Nanobody mutants against an EthD family reductase from Chloroflexota

The target was an EthD family reductase from Chloroflexota, and the sequence used may be a single domain of it. Every complex and every outcome below was computed by a structure prediction model; nothing was measured in an assay, so whether any of these designs really binds is unknown.

Target sequence: MYKLVIIVPRQSVIHSLQEHWPKFLHLAERMPGLVRESHTRPHTYLYGMQRLELIQEFYFPDLPALEAALLSDVGQAAGSMLQEITGGRVTVLIAEHMEASLPIEATDAA

The site lay mostly on helical residues between Leu63 and Gln83 of the target, with Leu4, Val92 and Ile94 from neighbouring strands and Gly87 and Gly88 from a loop. Leucines, Val92 and Ile94 made it largely greasy, while Glu67, Asp73, Gln76, Ser80 and Gln83 supplied charge and polarity.

The binder was a nanobody of 114 residues, numbered sequentially along the chain rather than by an antibody scheme. Each mutant was built on the best design so far, called the parent.

Starting binder sequence: QVQLQESGGGLVQAGGSLRLSCAASGSGILFNIVGWYRQAPGKQREFVAISRITRIDYAGSVKGRFTISRDNAKNTVYLQMNSLEPEDTAVYYCNVRRLGKDYWGQGTQVTVSA

Predicted complex (target, then binder):
């Protein structure tokens, strides 16, 4: 699985972000081939200098599907909006995503 | 609607370097296909470099010497040109492909003297 990862630093334009982020999400959710999305807000920092506002992820079955989504009319419009509402102060990357559930450990008989 | 403005051209001796800039306005270019083309006097406009979503393509004649890049914060595309040769002399044009349309800048002159 492949994902588009959007990392928004805390110093982004707060008023523009608060006003426009829901509109951006509603637009981006219409990208063709989108499988799922996730939204992460940092809670507590254990270490590190970089402060983030949020991490948004959009999941696709494979890299060609992700590319087609970004090149679609919706993807192009979403990219332009993202750049506007963040003032270009955003990290956007494509990542291969792999996940698995860990089995429940068997309990030894006492 | 995207407006493009190239800069950074000039006169340079063979073996020298230049960095071209293309400032985009009117719309963010984050997921757009962007590129550089050039046109020498009496020749047709030719491909130099194209930055796609996951791939960058270079013309054979510039590969290894030129590098396309972009800066999201400045909505700007760059062309770093190293080891310049007299045959690199041309007007260089920035291109952005957005929503099925091509947008072009006015061009910037690069002249490489022997």
């Amino acid at each position: 699985m492949y994902k588009l990862v959007i990392i928004v630093p805390r110093q982004s334009v707060i008023h523009s972000l608060q006003e426009h982020w829901p509109k951006f999400l509603h637009l981006a959710e219409r990208m063709p081939g989108l499988v799922r999305e996730s939204h992460t807000r940092p809670h507590t920092y254990l270490y590190g200098m970089q402060r983030l506002e949020l991490i948004q992820e959009f999941y696709f079955p494979d890299l060609p599907a992700l590319e087609a989504a970004l090149l679609s009319d919706v993807g192009q419009a979403a990219g332009s909006m993202l750049q506007e509402i963040t003032g270009g102060r955003v990290t956007v990357l494509i990542a291969e995503h792999m996940e698995a559930s860990l089995p429940i450990e068997a309990t030894d008989a006492a | 609607q995207v407006q493009l403005q190239e800069s950074g051209g000039g006169l340079v001796q063979a073996g020298g370097s230049l960095r071209l800039s293309c400032a985009a306005s009117g719309s963010g270019i984050l997921f757009n296909i962007v590129g550089w083309y050039r046109q020498a006097p009496g020749k047709q406009r030719e491909f130099v470099a194209i930055s796609r979503i996951t791939r960058i393509d270079y013309a054979g004649s510039v590969k290894g010497r030129f590098t396309i890049s972009r800066d999201n914060a400045k909505n700007t595309v760059y062309l770093q040109m190293n080891s310049l040769e007299p045959e690199d002399t041309a007007v260089y044009y920035c291109n952005v492909r957005r929503l099925g349309k091509d947008y072009w800048g006015q061009g910037t002159q690069v002249t490489v003297s022997a």

1. The first mutant carried Gly28 to Pro and Phe31 to Trp in CDR1, and Leu99 to Trp in CDR3. In the parent, the backbone of Gly28 hydrogen bonded to target Ser80. Phe31 packed against Leu4, Leu70, Gly79 and Val92, with a backbone hydrogen bond to Gln76, and Leu99 lay on Asp73 and Gln76. Once this triple mutant was considered, binding to the target was expected to decrease relative to the parent, which was kept. Trp31 held the old contacts and added Gly75 and Leu82, Trp99 reached Ala77, and Pro28 packed on Ser80, Gln83 and Glu84. The hydrogen bonds from Ser27 and Gly28 to Ser80 were gone, but the contacts as a whole don't explain the drop.

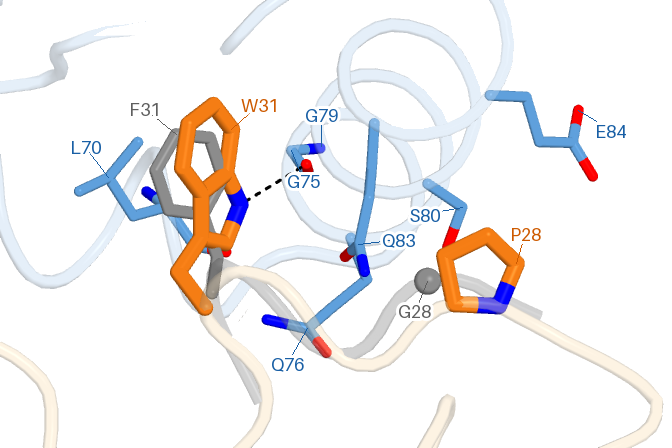
Close-up of Phe31 to Trp and Gly28 to Pro, with the old side chains gray, the new ones orange and target residues Leu70, Gly75, Gln76, Gly79, Ser80, Gln83 and Glu84 blue. These views use one predicted model apiece and draw its polar contacts as dashes; some don't hold up in repeat predictions, and the text doesn't count them.

2. The next mutant combined Asn32 to Ser in CDR1 with Ile53 to Asp and Thr54 to Tyr in CDR2. Asn32 had hydrogen bonded to Gln76, Ile53 had packed on Glu67, Leu70 and Leu71, and Thr54 had sat against Leu63 and Glu67 with a hydrogen bond to the latter. With the three mutations in place, predicted binding fell by a wide margin, and the parent stayed. The model gave no reliable placement, so no new contacts can be described. Asp53 probably contributed, since it would put a negative charge among leucines and close to the like-charged Glu67.

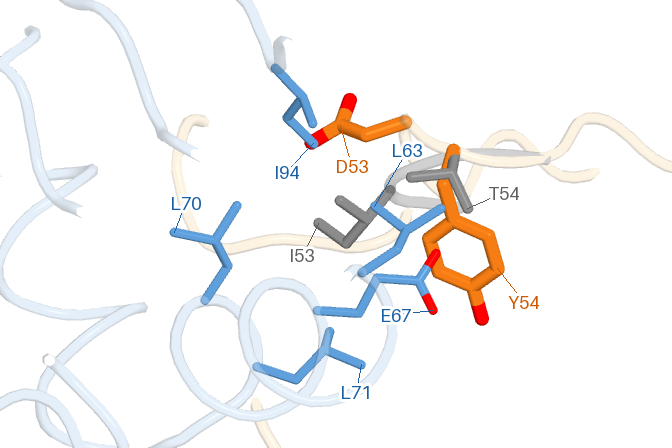
Close-up of Ile53 to Asp and Thr54 to Tyr, laid onto the earlier design's pose, with target residues Leu63, Glu67, Leu70, Leu71 and Ile94.

3. This mutant held Ser27 to Gly and Phe31 to Tyr in CDR1, and Ile53 to Leu in CDR2. Ser27 had hydrogen bonded to Ser80, Phe31 had filled the pocket lined by Leu4, Leu70, Gly79 and Val92, and Ile53 had rested on Glu67, Leu70 and Leu71. Carrying these mutations, the binder was severely impaired in predicted binding in relation to the parent, which went forward unchanged. No trustworthy complex emerged from which to read new contacts. One possible reason is the hydroxyl of Tyr31, a polar group brought into a mostly nonpolar pocket, though the three mutations were not separated.

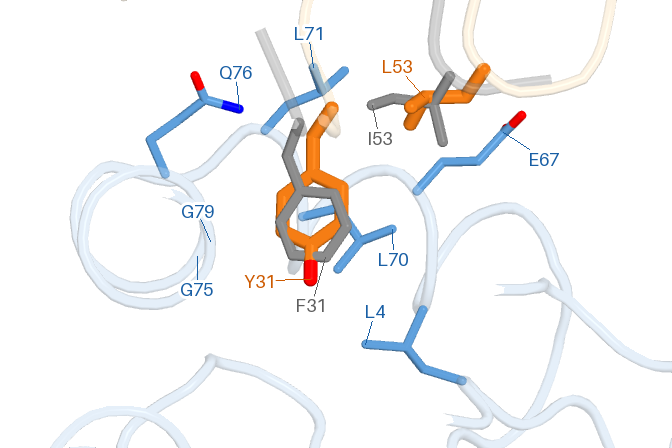
Close-up of Phe31 to Tyr and Ile53 to Leu, with target residues Leu4, Glu67, Leu70, Leu71, Gly75, Gln76 and Gly79.

4. Three CDR1 mutations came together here: Leu30 to Ile, Phe31 to Tyr and Ile33 to Phe. Leu30 had used its backbone to hydrogen bond to Gln83, Phe31 had occupied its greasy pocket, and Ile33 had packed on Leu71. The verdict on this mutant was a large predicted loss, and none of its mutations was kept. Its position on the target could not be modelled with confidence. Tyr31 was shared with the previous mutant, which fits the idea that a polar hydroxyl is unwelcome there, but the bulkier Phe33 could equally have contributed.

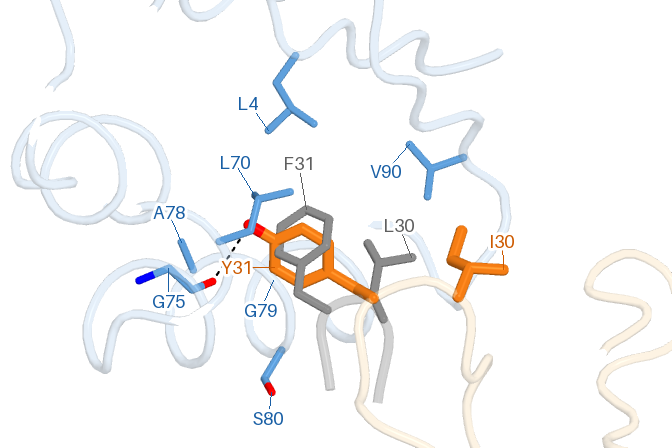
Close-up of Phe31 to Tyr and Leu30 to Ile, with target residues Leu4, Leu70, Gly75, Ala78, Gly79, Ser80 and Val90.

5. The mutations were Ser27 to Tyr and Ile29 to Tyr in CDR1, and Ile53 to Phe in CDR2. Ser27 had hydrogen bonded to Ser80, the backbone of Ile29 to Gln83, and Ile53 had packed on Glu67, Leu70 and Leu71. Introduced into the binder, the trio gave an affinity predicted to be compromised, so the parent remained. Tyr27 found no lasting partner, Tyr29 kept the backbone hydrogen bond, and Phe53 held Leu70 and Leu71 but not Glu67. Hydrogen bonds from Asn32 to Gln76 and from Arg98 to Ser80 also disappeared. The larger aromatic side chains may have disturbed their surroundings, but which one mattered is unresolved.

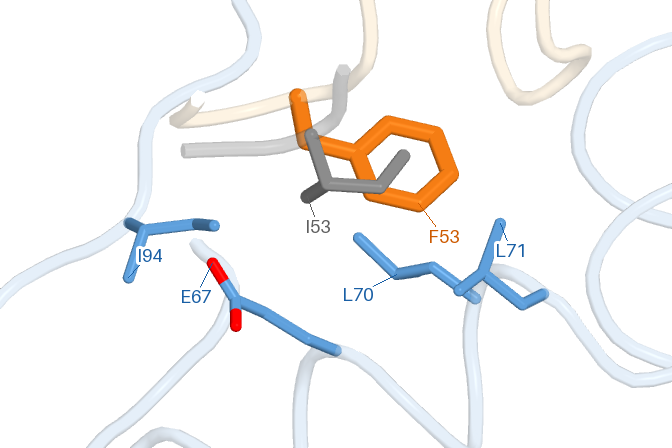
Close-up of Ile53 to Phe, with target residues Glu67, Leu70, Leu71 and Ile94.

6. This mutant carried Ser27 to Gly in CDR1, Thr54 to Tyr in CDR2 and Arg98 to Lys in CDR3. Ser27 and Arg98 had each hydrogen bonded to Ser80, and Thr54 had packed on Leu63 and Glu67 while hydrogen bonding to Glu67. Once this mutant was considered, binding was expected to stay about level with the parent, which was retained. Gly27 made no steady contact, Tyr54 kept the packing but not the hydrogen bond, and Lys98 still hydrogen bonded to Ser80. The binder's Arg55 gained a salt bridge with Glu67, and this pairing of opposite charges may have offset the losses.

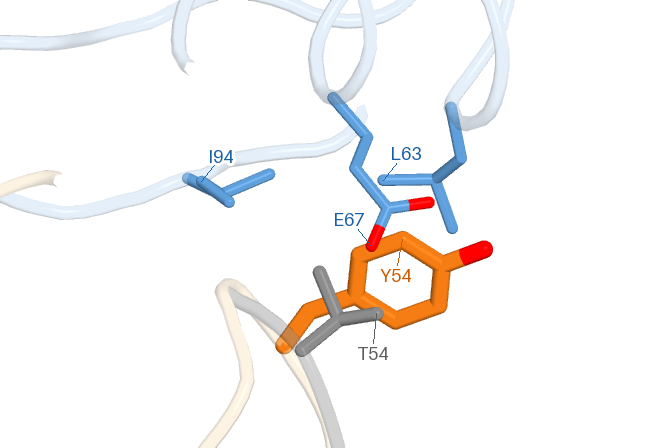
Close-up of Thr54 to Tyr, with target residues Leu63, Glu67 and Ile94.

7. Phe31 to Asp and Asn32 to Tyr in CDR1 were joined by Leu99 to Asn in CDR3. Phe31 had been buried against Leu4, Leu70, Gly79 and Val92, Asn32 had hydrogen bonded to Gln76, and Leu99 had lain on Asp73 and Gln76. With these mutations in place, predicted binding fell heavily, and the parent was unchanged. The model could not settle the mutant on the site. A charged Asp31 is a poor match for a nonpolar pocket, which is the likeliest single contribution, though not an isolated one.

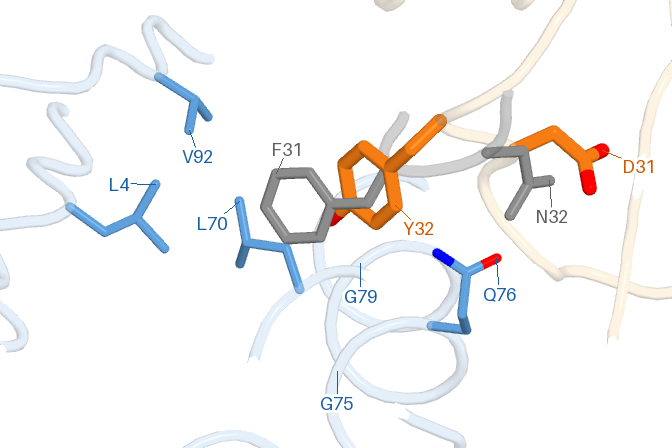
Close-up of Phe31 to Asp and Asn32 to Tyr, laid onto the earlier design's pose, with target residues Leu4, Leu70, Gly75, Gln76, Gly79 and Val92.

8. One mutation was made in each CDR: Ile33 to Arg, Thr54 to Gly and Arg98 to His. Ile33 had packed on Leu71, Thr54 on Leu63 and Glu67 with a hydrogen bond to Glu67, and Arg98 had hydrogen bonded to Ser80. Carrying them, the binder was impaired in predicted binding in relation to the parent, which was carried on. Arg33 and Gly54 had no steady contact, His98 only grazed Gln76, and Phe31 lost its hold on Leu4. The contacts at all three positions were weakened, plausibly in part because Gly54 has no side chain to offer.

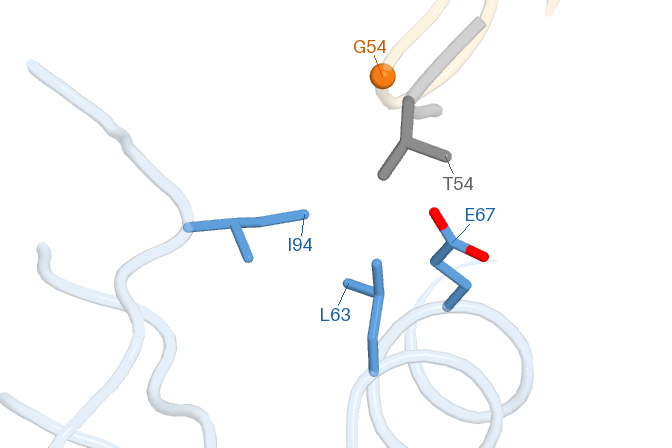
Close-up of Thr54 to Gly, with target residues Leu63, Glu67 and Ile94.

9. The mutations were Gly28 to Pro and Phe31 to Gly in CDR1, and Arg97 to Ile in CDR3. The backbone of Gly28 had hydrogen bonded to Ser80, Phe31 had filled its pocket, and Arg97 had made only marginal contact with Gln76. The verdict was a large predicted loss, with the parent left as it was. No dependable arrangement was found for the mutant. Gly31 would leave the pocket without a side chain, a likely part of the problem.

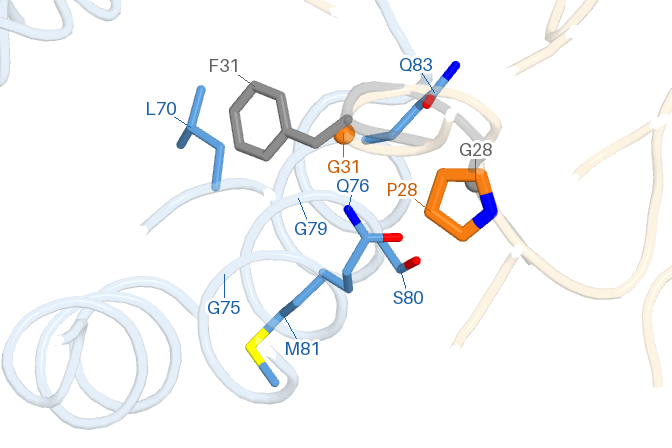
Close-up of Phe31 to Gly and Gly28 to Pro, laid onto the earlier design's pose, with target residues Leu70, Gly75, Gln76, Gly79, Ser80, Met81 and Gln83.

10. Three neighbours in CDR1 changed: Gly28 to Trp, Leu30 to Ile and Phe31 to Met. Gly28 and Leu30 had made backbone hydrogen bonds to Ser80 and Gln83 respectively, and Phe31 had packed on Leu4, Leu70, Gly79 and Val92. Introduced into the binder, they gave an affinity predicted to be badly compromised, and the parent was retained. The modelled interface was too uncertain to interpret. Met31 is nonpolar but lacks the aromatic ring, and Trp28 is far larger than glycine; either could have contributed.

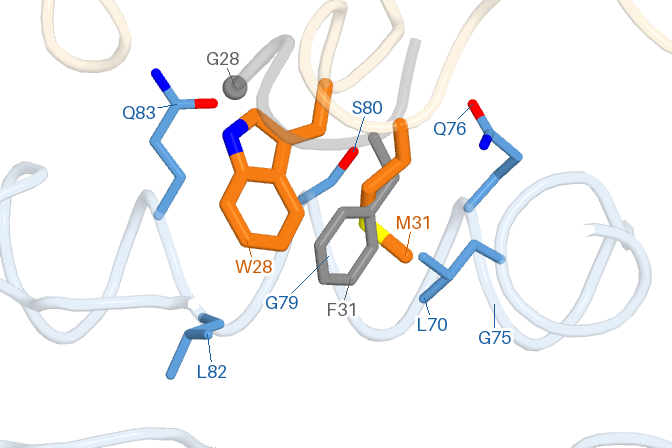
Close-up of Phe31 to Met and Gly28 to Trp, with target residues Leu70, Gly75, Gln76, Gly79, Ser80, Leu82 and Gln83.

11. This mutant had Gly28 to Pro in CDR1, with Arg98 to Lys and Asp102 to Asn in CDR3. Gly28 and Arg98 had both hydrogen bonded to Ser80, the former through its backbone, while Asp102 had no steady contact with the target. Once this mutant was considered, binding was expected to remain roughly level with the parent, which stayed in place. Pro28 packed on Ser80, Gln83 and Glu84, Lys98 preserved the hydrogen bond to Ser80, and Asn102 remained uninvolved. Ser27 lost its hydrogen bond to Ser80, while Leu30 gained packing on Gly79. Lysine keeps arginine's positive charge, which may be why position 98 accommodated the change.

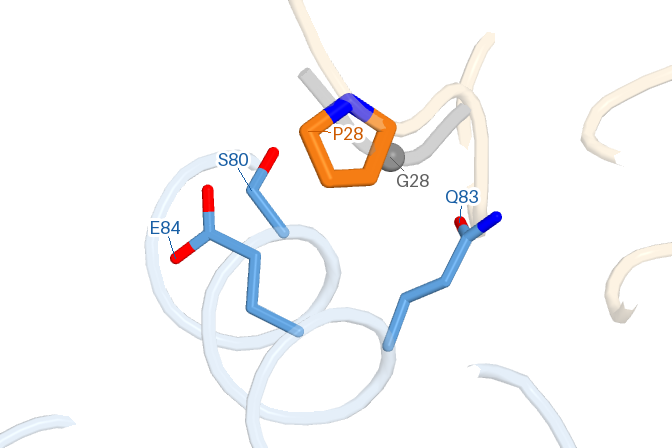
Close-up of Gly28 to Pro, with target residues Ser80, Gln83 and Glu84.

12. Gly28 to Asn and Phe31 to Leu in CDR1 were combined with Thr54 to Arg in CDR2. The old residues had contributed a backbone hydrogen bond to Ser80, the packing in the Leu4, Leu70, Gly79 and Val92 pocket, and contacts with Leu63 and Glu67. With the mutations in place, predicted binding fell by a large amount, and the parent held. No pose was secure enough to show new contacts. Leu31 stays nonpolar but is smaller than phenylalanine and not aromatic, so it may have filled the pocket less well.

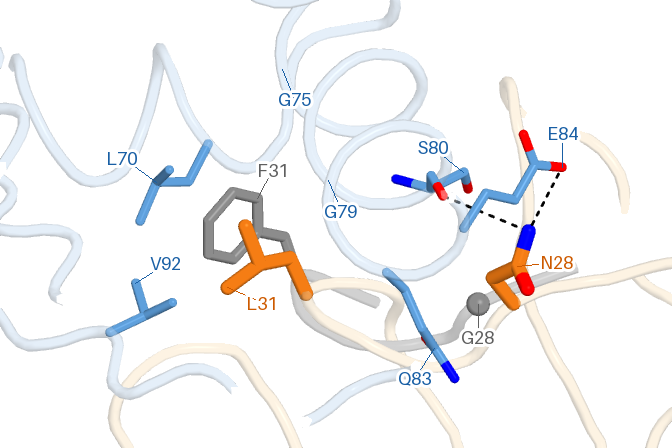
Close-up of Phe31 to Leu and Gly28 to Asn, with target residues Leu70, Gly75, Gly79, Ser80, Gln83, Glu84 and Val92.

13. CDR1 alone was altered, by Leu30 to Ile, Asn32 to Pro and Ile33 to Leu. Leu30 had made a backbone hydrogen bond to Gln83, Asn32 had hydrogen bonded to Gln76, and Ile33 had packed on Leu71. Carrying these mutations, the binder was greatly impaired in predicted binding in relation to the parent, which was not replaced. The model again offered no firm placement. Pro32 has no polar side chain with which to replace asparagine's hydrogen bond, a possible factor among the three.

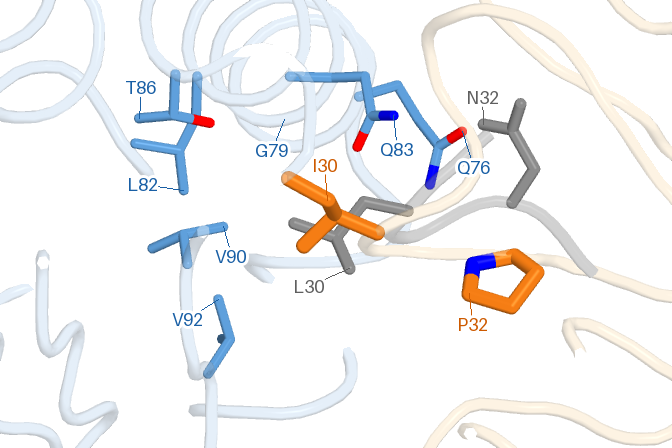
Close-up of Leu30 to Ile and Asn32 to Pro, with target residues Gln76, Gly79, Leu82, Gln83, Thr86, Val90 and Val92.

14. The mutations were Gly28 to Thr and Asn32 to Leu in CDR1, and Thr54 to Lys in CDR2. Gly28 had reached Ser80 through its backbone, Asn32 had hydrogen bonded to Gln76, and Thr54 had engaged Leu63 and Glu67. The verdict was a large predicted loss, so the parent survived intact. The new side chains could not be placed reliably. Leu32, like Pro32, cannot hydrogen bond through its side chain, which may have counted against it near Gln76.

15. This mutant carried Gly26 to Ser and Phe31 to Leu in CDR1, and Leu99 to Val in CDR3. Gly26 had merely brushed Glu84, Phe31 had filled its nonpolar pocket, and Leu99 had packed on Asp73 and Gln76. Introduced together, they gave an affinity predicted to be strongly compromised, and the parent stood. No new contacts could be assigned with confidence. Leu31 had also been present in an earlier failed combination, consistent with a need for the larger aromatic ring.

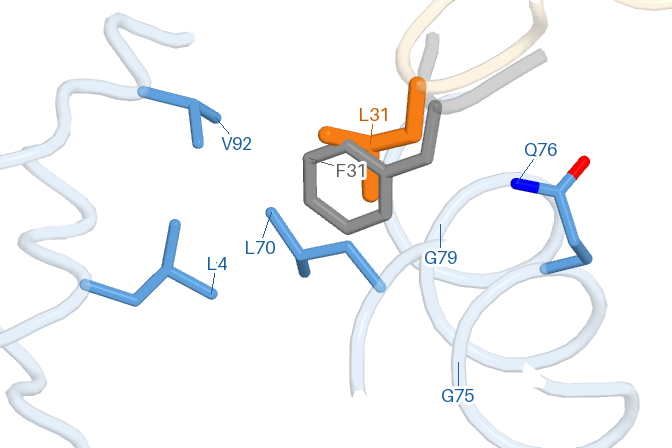
Close-up of Phe31 to Leu, with target residues Leu4, Leu70, Gly75, Gln76, Gly79 and Val92.

16. Gly28 to Pro and Ile33 to Lys in CDR1 were paired with Leu99 to Gly in CDR3. Gly28 had made its backbone hydrogen bond to Ser80, Ile33 had packed on Leu71, and Leu99 on Asp73 and Gln76. Once this mutant was considered, binding was expected to decrease relative to the parent, which was retained. Pro28 packed on Ser80 and Gln83, Lys33 still lay on Leu71, and Gly99 had only faint contact with Asp73 and Gln76. Hydrogen bonds from Ser27, Ile29 and Asn32 were lost as well. The missing side chain at 99 probably accounts for the thinner contact there, if not for the whole result.

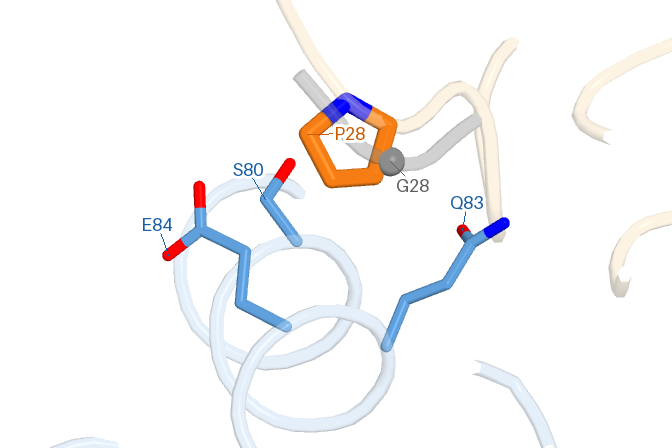
Close-up of Gly28 to Pro, with target residues Ser80, Gln83 and Glu84.

17. One mutation fell in each CDR: Gly28 to Val, Ile53 to Gln and Leu99 to Glu. Gly28 had hydrogen bonded to Ser80 through its backbone, Ile53 had packed on Glu67, Leu70 and Leu71, and Leu99 on Asp73 and Gln76. With the three in place, predicted binding fell, and the parent was kept. The modelled complex was not certain enough to give new contacts. Glu99 would bring a negative charge towards Asp73, so repulsion is a plausible contribution.

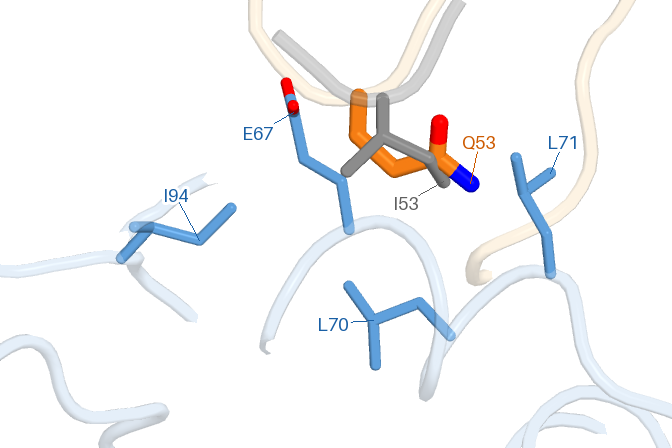
Close-up of Ile53 to Gln, with target residues Glu67, Leu70, Leu71 and Ile94.

18. This mutant also changed each CDR, with Leu30 to Ile, Thr54 to Ile and Arg98 to Ser. Leu30 had hydrogen bonded to Gln83 through its backbone, Thr54 had packed on Leu63 and Glu67 with a hydrogen bond to Glu67, and Arg98 had hydrogen bonded to Ser80. Carrying them, the binder was improved in predicted binding in relation to the parent, and all three mutations were carried forward in a new parent. Ile30 kept its backbone hydrogen bond and packed on Gly79, Gln83 and Val92. Ile54 added Ile94 to its packing and hydrogen bonded to Glu67 through its backbone, while Ser98 hardly met Gln76. More nonpolar contact from Ile30 and Ile54 may explain the gain, although their shares were not separated.

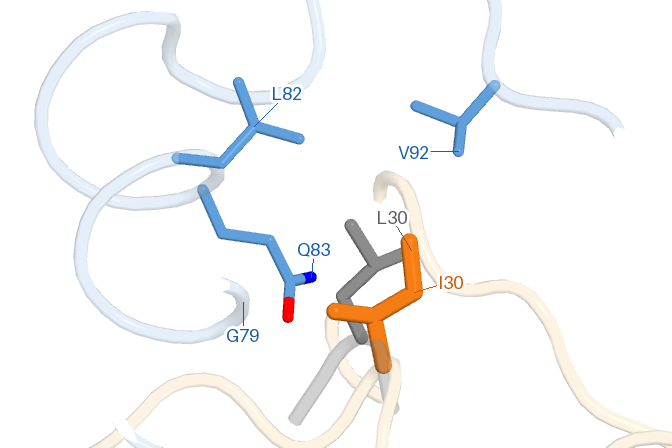
Close-up of Leu30 to Ile, with target residues Gly79, Leu82, Gln83 and Val92.

19. On the new parent, Arg52 to Gly and Ile54 to Leu in CDR2 were combined with Leu99 to Arg in CDR3. Arg52 had lightly touched Glu67 and Leu71. Ile54 had packed on Leu63, Glu67 and Ile94, with its backbone hydrogen bond to Glu67, and Leu99 had packed on Asp73, with a backbone hydrogen bond to Gln76. The verdict was a predicted gain, and this mutant replaced the parent with all three mutations. Gly52 made no steady contact, and Leu54 kept Leu63 and Glu67 but not Ile94. Arg99 packed on Asp73 and Ala77 and kept the backbone hydrogen bond. Attraction between Arg99 and the oppositely charged Asp73 may have helped, though nothing isolates it.

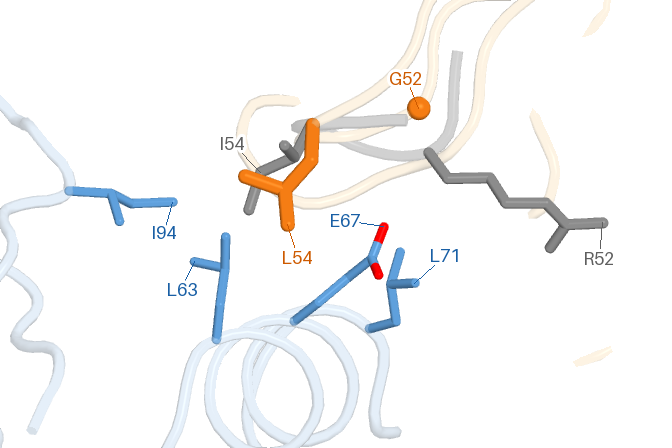
Close-up of Ile54 to Leu and Arg52 to Gly, with target residues Leu63, Glu67, Leu71 and Ile94.

That last mutant was the best design overall, with predicted binding far better than the starting binder's. It differed from the start by Leu30 to Ile, Arg52 to Gly, Thr54 to Leu, Arg98 to Ser and Leu99 to Arg.

Final binder sequence: QVQLQESGGGLVQAGGSLRLSCAASGSGIIFNIVGWYRQAPGKQREFVAISGILRIDYAGSVKGRFTISRDNAKNTVYLQMNSLEPEDTAVYYCNVRSRGKDYWGQGTQVTVSA

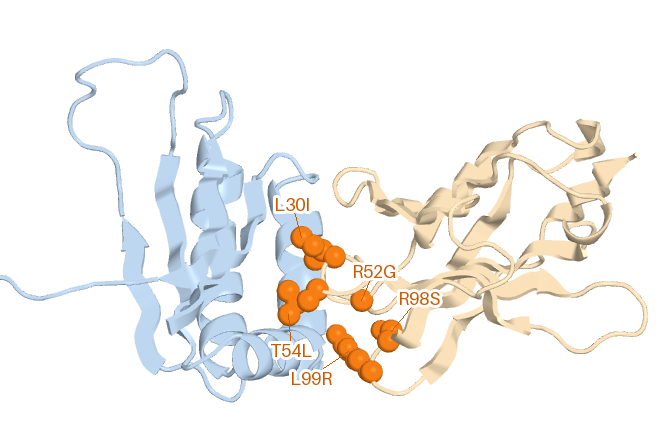
The whole final complex, with the target pale blue, the binder pale orange and the side chains that differ from the start shown as orange spheres.

What this target wants from a binder, as far as the predictions go, is a greasy centre with selected polar contacts around it. They favor Phe31 in the pocket formed by Leu4, Leu70, Gly79 and Val92. Trp, Tyr, Leu, Met, Gly and Asp at that position all appeared in losing mutants, though always in company. Ile33 and Ile53, which lie against Leu71 and, for Ile53, Leu70 too, are also best left alone: neither charged or polar replacements nor other nonpolar ones brought a gain.

Position 54 favors a medium-sized nonpolar side chain over Leu63 and Glu67. Ile and then Leu arrived with gains, Tyr gave mixed results, and Gly, Lys and Arg occurred only in losing mutants. At position 99, Arg beside Asp73 looks favorable, whereas Glu, Asn, Gly, Val and Trp all came with losses.

The CDR1 backbone deserves protection, since residues 28 to 31 hydrogen bond through it to Ser80, Gln83 and Gln76 in the final model. Asn32 is worth keeping, as every replacement tried came with a loss. Gly28 tolerated Pro in one level mutant, but no change there accompanied a gain. Ile30 was present in three failures as well as the first improvement, so its value seems to depend on its partners. Position 98 is more forgiving: Lys came with level results and Ser with a gain. Framework Asn72 and Asn75 support the edge through Gln83, and Arg55 pairs with Glu67.

The predictions therefore advise against placing charge or extra polarity in the central pocket, removing side chains that fill it, or bringing negative charge near Glu67 and Asp73. Because the mutations were tested in groups, these remain inferences about single positions, and only an experiment could show whether the final design binds.